Scientist: The site on this Roadblock/LAMTOR2 domain-containing protein sets a mixed chemical problem: small greasy helix residues lie beside acidic and basic ones, so a binder has to bury hydrophobic surface and still answer charge. These are the sequences I'm starting from.
Target: MAVESDVLDELHRLRNRVPQLTGSLAATVDGLVLAHDAPGTEPEGLAALTAAALGVAYRMAEATARGGFRELLLRGADGYVATYAAGPAAVLTLLADGRVNVGRLHLEGRRSGARIGELVAAGLGPERGRAPAAEPVTALPDPAARPIGTLPVRTPQRPAHQPAPQAGGHHRPT
Starting binder: PSPEDRRIISLMAELVEELEKDPRGRYFMRLVKWYRKKFAEGEVDADAVWEALAIIYAQGLSEPIEAIIRELLRRLQ

The two are predicted to dock like this:
């Protein structure tokens, strides 16, 4: 589709504007990949994780009365993952080296996010039956629901079928 | 896959269907789809699936969704 190509062009321009950018991915808010420039990642998995993180972030913002989602920054030991709103229906996720200037990262992420939001809005058109901008996640929780943040208790189990577990390994076996 | 694995994979497909219909649950639908695929392929184990489902369960979603997740958490322990 033409919109995916235009979004990809924006991701390429963003890489040129931010030298410490190591990857980028544009996706719908519910995790459908629109375009990516993220070598060494699995785009569908990253988009799925991003959508889940948004669901949690929306809940946190709602519970604390902080308003709608704007952006999320994860500062890891070896770099950053930053997700920016790209209009109401999409988000832009950036992967950056730990040496990146964070102010520059936010500036460029918001800029490209806004541009991608415009591209997505123009490309979908009103007649396409696109999902509307996400309904505010403010639909009331079931009043009988468990308190927010209650995790299930895991009962420790002996490992079934005793091959040695592969410590540290599900992402990058070498 | 084992008969138990096939039951888990089937329940995860039901969960995907229920999540897609729910305004809050739809944000987790593709993560469950991704884990279902990886579990079926043997690329993630029951512990990884359990942990992902526990986080979703903590969100306090609708009762049809929570019922399926409770059964999945039980089978994955």
């Amino acid at each position: 589709m033409a919109v995916e190509s235009d979004v990809l062009d924006e991701l390429h321009r963003l890489r040129n504007r931010v030298p410490q950018l190591t990857g980028s991915l544009a996706a719908t808010v519910d995790g459908l990949v629109l375009a990516h420039d993220a070598p060494g990642t699995e785009p569908e998995g990253l988009a799925a994780l991003t959508a889940a993180a948004l669901g949690v972030a929306y809940r946190m913002a709602e519970a604390t009365a902080r308003g709608g989602f704007r952006e999320l920054l994860l500062r890891g030991a070896d770099g950053y993952v930053a997700t920016y709103a790209a209009g109401p229906a999409a988000v832009l996720t950036l992967l950056a080296d730990g040496r990146v200037n964070v102010g520059r990262l936010h500036l460029e992420g918001r800029r490209s996010g806004a541009r991608i939001g415009e591209l997505v809005a123009a490309g979908l058109g009103p007649e396409r039956g696109r999902a509307p901008a996400a309904e505010p996640v403010t639909a009331l929780p079931d009043p009988a629901a468990r308190p927010i943040g209650t995790l299930p208790v895991r009962t420790p189990q002996r490992p079934a079928h005793q091959p040695a577990p592969q410590a540290g390994g599900h992402h990058r076996p070498t | 896959p084992s008969p138990e694995d096939r039951r888990i994979i089937s329940l995860m497909a039901e969960l995907v269907e229920e999540l897609e219909k729910d305004p809050r649950g739809r944000y987790f639908m593709r993560l469950v789809k991704w884990y279902r695929k990886k579990f079926a392929e043997g690329e993630v184990d029951a512990d990884a699936v359990w942990e992902a489902l526990a986080i979703i369960y903590a969100q306090g979603l609708s009762e049809p969704i929570e019922a399926i997740i409770r059964e999945l958490l039980r089978r994955l322990q």
What holds the starting complex together?

Colleague: Everything here, poses and binding changes alike, is computed from modelled structures; nothing has been measured. In the model, the binder's helix 2 does most of the work. Its Y27, F28 and L31 cover the target's A48, L49, A52, G55, V56 and Y58. Around them, binder R26 and R30 pair with target D30, and binder K38 pairs with target E42. Binder R24 sits near target R59, a like charge. Helices 3 and 4 reach target R146 and the stretch around P152.

Scientist: Take F28→I + R30→Y + E66→I as the first candidate.

Colleague: Computed binding goes down, so the template stays as it is. The model finds no reliable placement for this candidate. In the template, F28 covers target A52, G55 and V56, R30 pairs with target D30, and E66 pairs with target R146. Replacing R30 and E66 with uncharged residues removes both charge pairs, which is a likely part of the loss, though the three replacements can't be separated.

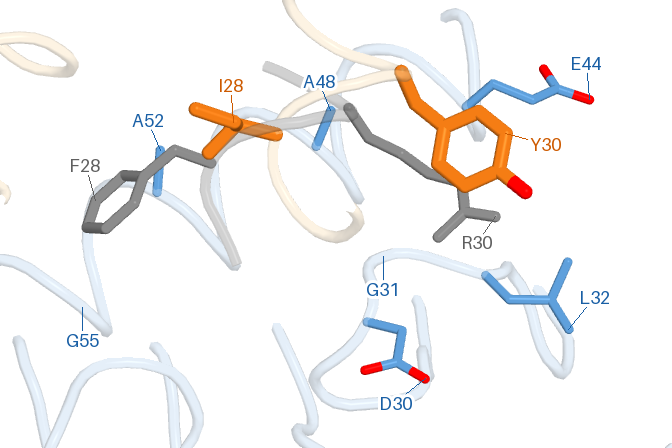
Binder replacements R30→Y and F28→I, old side chains gray and new ones orange, with target residues including D30, G31, L32, A52 and G55 in blue. Only one of the repeated predictions is pictured each time, with dashes for its possible hydrogen bonds; the description keeps to bonds found in a majority of the models.

Scientist: And Y27→W + F28→L?

Colleague: Down again, and neither replacement is kept. The template's Y27 packs against target V29, G55 and Y58 and shares a backbone hydrogen bond with target A52, beside F28's greasy contacts. Once more there is no dependable pose to read. Both newcomers are still hydrophobic, so greasiness alone seems not to be enough; side-chain size probably matters too.

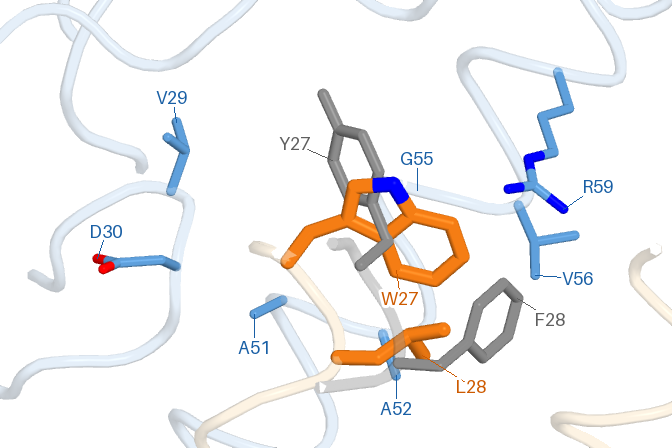
Y27→W and F28→L on the binder, near target V29, A52, G55 and V56.

Scientist: Next, on helix 4: E66→R + L76→F.

Colleague: Computed binding goes up, and both replacements join the template. The contacts don't explain why. R66 gives up a salt bridge and now sits near target R146, a like charge. F76 gains a hydrogen bond to target R154, but through its backbone, not its ring. The pose shifts, W34 loses its hydrogen bond to target E42, and Y57 lets go of target R146.

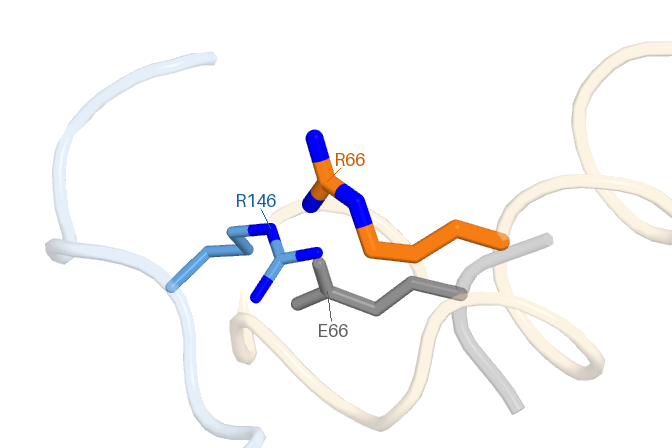
Binder E66→R beside target R146.

Scientist: What does Y57→W + Q59→R + F76→Y do on that new template?

Colleague: It sends computed binding down sharply, so all three are dropped. Y57 had been packing on target P152, Q59 lightly touching target G55, V56 and R59, and F76 bonding to target R154 through its backbone. The candidate has no trustworthy pose. One plausible contributor is R59 on the binder, which brings a positive charge towards the target's own R59.

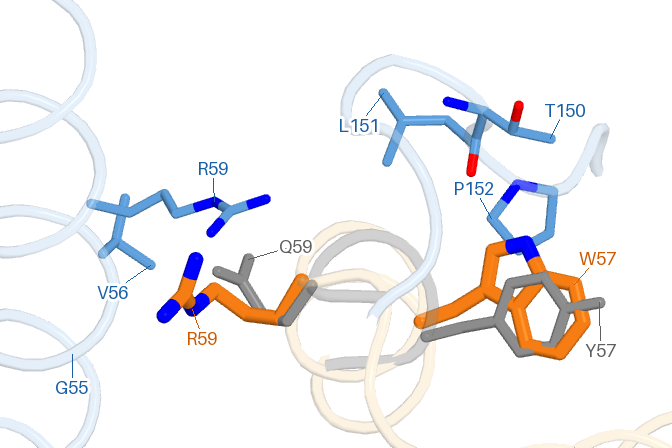
Binder Q59→R and Y57→W, laid onto the earlier design's pose, with target G55, V56, R59, T150, L151 and P152.

Scientist: Then R24→E + W34→Y + Q59→M.

Colleague: Up, and all three are carried forward. E24 replaces a like-charge neighbour with salt bridges to target R59 and R146. Y34 hydrogen-bonds to target E42 and still packs on target E44 and G45. M59 packs on target R59 and bonds to it through its backbone. The charge reversal at 24 probably helps, but the candidate doesn't isolate it.

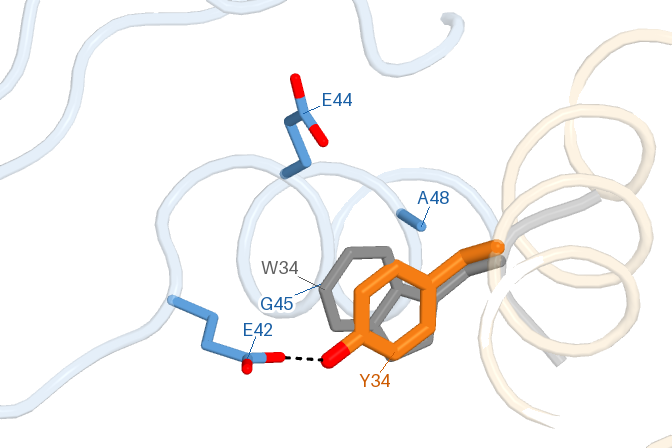
Binder W34→Y near target E42, E44, G45 and A48.

Scientist: Now two positions away from the main contacts, D22→E + I65→A.

Colleague: Computed binding hardly moves, and the template is unchanged. Neither position has a steady target contact before or after. A salt bridge from binder R26 to target D30 appears, without a visible benefit. Replacements that touch nothing would be expected to matter little.

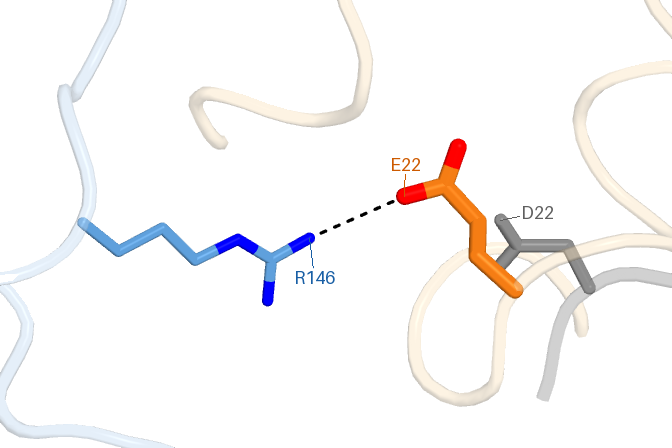
Binder D22→E, with target R146.

Scientist: What about D47→A + F76→Q + Q77→F?

Colleague: Again about level, so none is adopted. Yet several contacts disappear: D47's salt bridge with target R154, Q77's backbone hydrogen bond to target Q157, and the packing of W50 and A54 on target P152. Y34 gains packing on target E42 as the pose shifts. The inference is that this outer region adds little to the prediction.

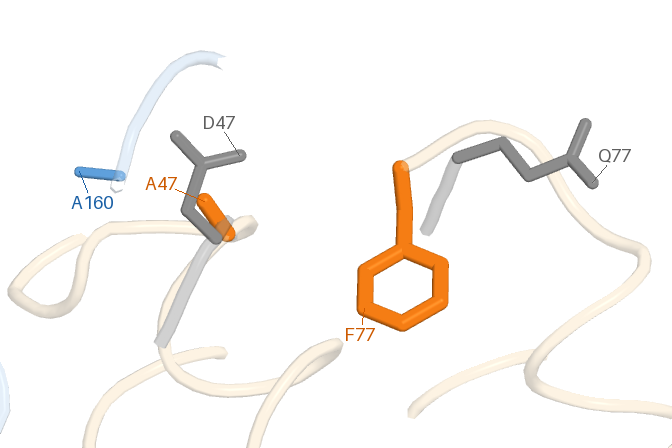
Binder D47→A and Q77→F, with the old binder laid onto the new pose, near target A160.

Scientist: F28→Q + Y34→W + D47→P?

Colleague: Computed binding falls a long way, and the template stands. Q28 bonds to the backbone of target A52 but no longer covers target G55 and V56. W34 packs on target E42, E44 and G45 without the tyrosine's hydrogen bond to E42. P47 loses the salt bridge to target R154, and M59 loses its packing on target R59. A polar side chain in F28's greasy pocket is a likely contributor.

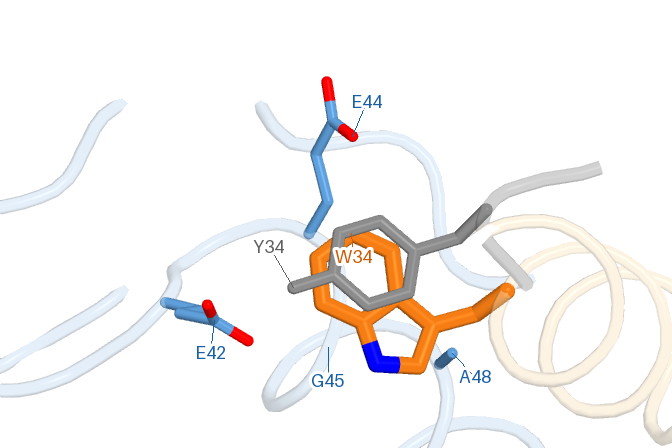
Binder Y34→W near target E42, E44, G45 and A48.

Scientist: The same glutamine, in different company: F28→Q + I55→W + Q77→K.

Colleague: Down, though less steeply, and nothing is kept. Q28 makes the same trade, one hydrogen bond to target A52 for the packing on G55 and V56. W55 gains packing on target V56, while K77 loses a backbone hydrogen bond to target Q157. Glutamine's polarity fits both results, but neither candidate tests it alone.

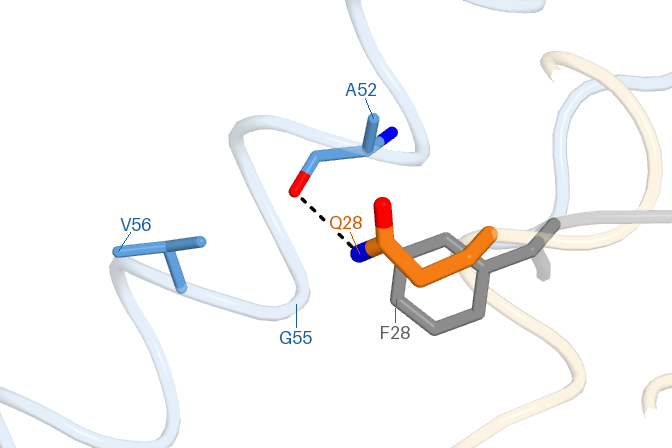
Binder F28→Q at target A52, G55 and V56.

Scientist: E20→S + A54→K + P64→E.

Colleague: This one goes up, and the template takes in all three. The contacts don't say why. Positions 20 and 64 touch nothing steadily, and K54 swaps packing on target P152 for a light touch on P159. The pose shifts, D47 loses its salt bridge to target R154, and W50 comes away from target P152 and R154.

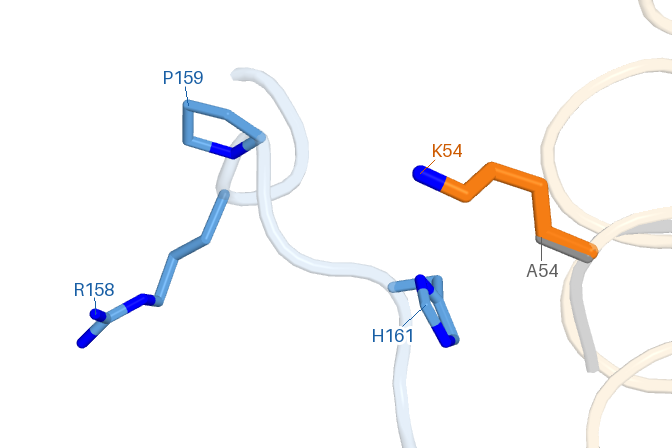
Binder A54→K, with the old binder laid onto the new pose, near target R158, P159 and H161.

Scientist: Back on helix 2, E24→R + Y27→E.

Colleague: A steep drop, so E24 and Y27 remain. E24 pairs with target R59, and Y27 packs on target V29, G55 and Y58. No credible pose comes out. R24 puts a positive charge back beside target R59, and that like-charge clash is a reasonable partial explanation.

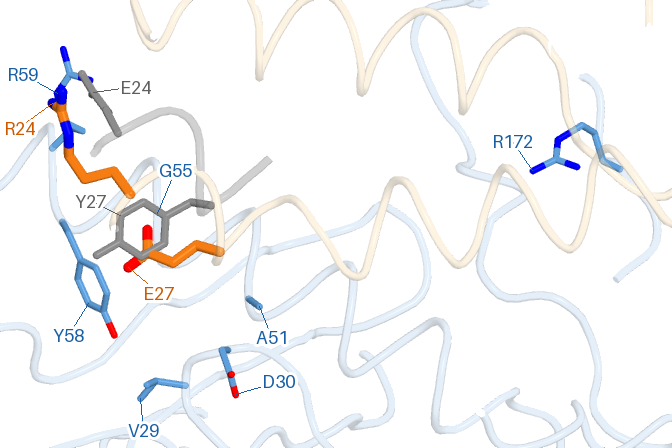
Binder Y27→E and E24→R, with target V29, D30, G55, Y58 and R59 among the residues drawn.

Scientist: Here is a gentler-looking set: R30→K + L31→I + L61→F.

Colleague: Computed binding still goes down steeply, and the template doesn't change. K30 keeps the salt bridge to target D30 and the hydrogen bond to its backbone, but trades packing on target L32 for A48. I31 still packs on target A48 and L49. The binder settles in a different pose, and these contacts don't account for so large a fall.

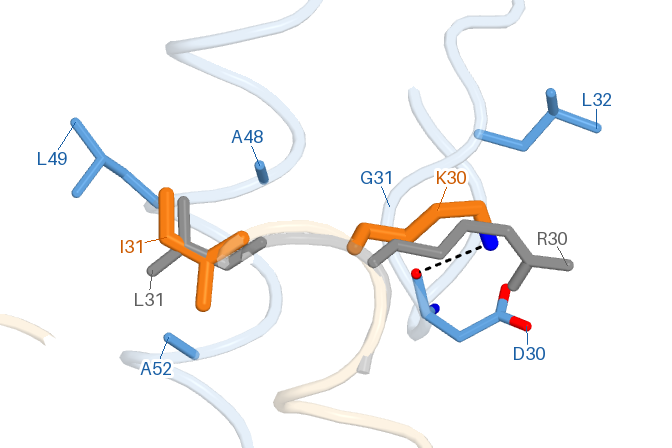
Binder R30→K and L31→I, with the old binder laid onto the new pose, near target D30, G31, L32, A48, L49 and A52.

Scientist: I55→L + R70→E?

Colleague: Up, and both enter the template. L55 now packs on target V56, which I55 only brushed; position 70 has no steady contact either way. The added greasy contact may help, but W55 made it too in a candidate that lost ground, so packing there isn't sufficient by itself.

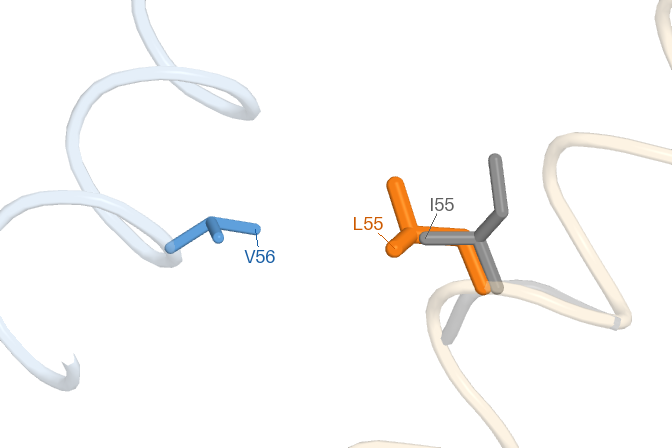
Binder I55→L, with the old binder laid onto the new pose, at target V56.

Scientist: Y27→S + L31→E.

Colleague: Far down, and both are discarded. Y27 and L31 are two of the greasy anchors, on target V29, G55 and Y58 and on target A48 and L49. The model can't place the candidate with confidence. A small polar residue and a charged one are poor substitutes for hydrophobic cover, which probably explains much of the fall.

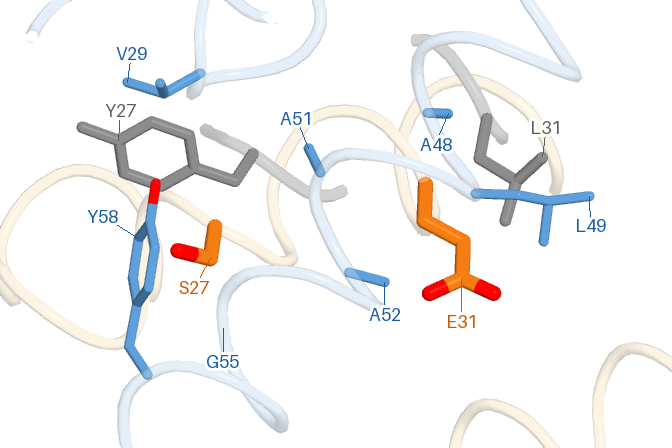
Binder Y27→S and L31→E, with target V29, A48, L49, A52, G55 and Y58 among the residues drawn.

Scientist: R26→I + Y27→R + Y35→W.

Colleague: Computed binding plunges, and the template holds. R27 keeps the tyrosine's contacts and even adds a salt bridge to target D30. But I26 can only pack on D30, where R26 paired with it, and R30 loses its own salt bridge there. W35 loses a faint touch on target L49. Weaker charge pairing at D30 is the likeliest reading.

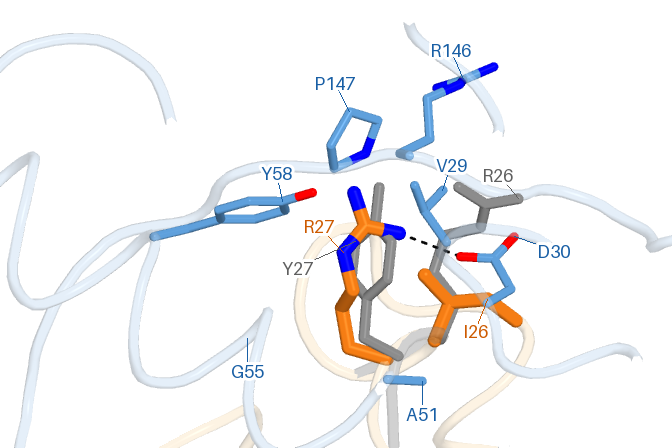
Binder Y27→R and R26→I, with the old binder laid onto the new pose, near target V29, D30, G55, Y58 and R146.

Scientist: And R30→V + K38→Y?

Colleague: Sharply down, so neither is taken up. V30 packs on target D30 but has no salt bridge or hydrogen bond to offer it, and contact with target G31 and L32 goes. Y38 loses the salt bridge to target E42. The pose is different as well. Losing two positive charges that faced acidic residues likely hurts.

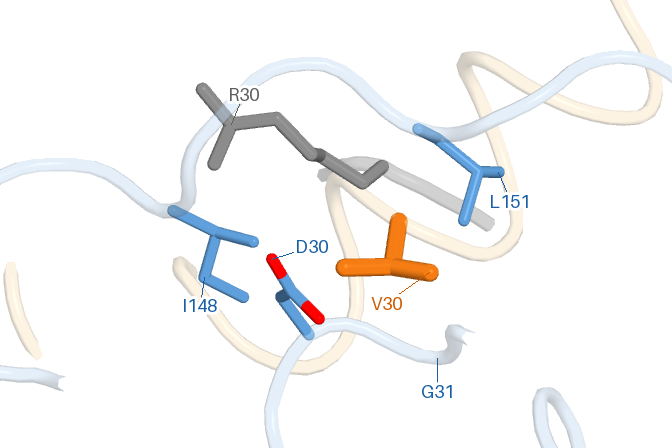
Binder R30→V, with the old binder laid onto the new pose, near target D30, G31, I148 and L151.

Scientist: So which design ends up best?

Colleague: The template that took in I55→L + R70→E. Its computed binding is far above the starting design's, and its predicted interface is confident.
Final binder: PSPEDRRIISLMAELVEELSKDPEGRYFMRLVKYYRKKFAEGEVDADAVWEALKLIYAMGLSEEIRAIIEELLRRFQ

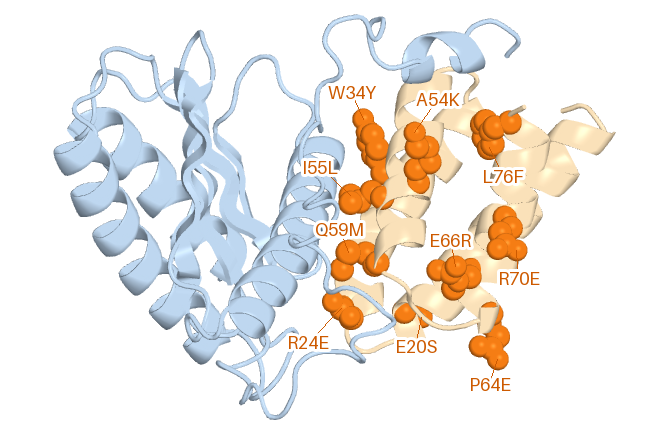
The whole final complex, target pale blue and binder pale orange, with side chains that differ from the start as orange spheres.

Scientist: What does this target want from a binder?

Colleague: The predictions favor a helix with a greasy stripe flanked by matched charges. Y27, F28 and L31 form the stripe, over target V29, A48, L49, A52, G55, V56 and Y58. Every replacement tried at those three positions came in a candidate that lost ground, including hydrophobic ones, so both greasiness and shape seem to count, though always with other edits alongside.

Around the stripe, keep positive side chains facing the acids: R26 and R30 at target D30, K38 at target E42. Even lysine at 30 came with a large loss, so arginine looks the safer choice. At 24, an acid suits target R59; arginine there, or at 59, is best avoided. Methionine at 59, tyrosine at 34 and leucine at 55 all arrived with gains, but in company, so their individual worth is unproven.

Like charge isn't always penalised, since R66 near target R146 came in with a gain. The outer contacts, around target P152 and R154, look expendable: several vanished while computed binding held or rose. Spend the design effort on helix 2 first.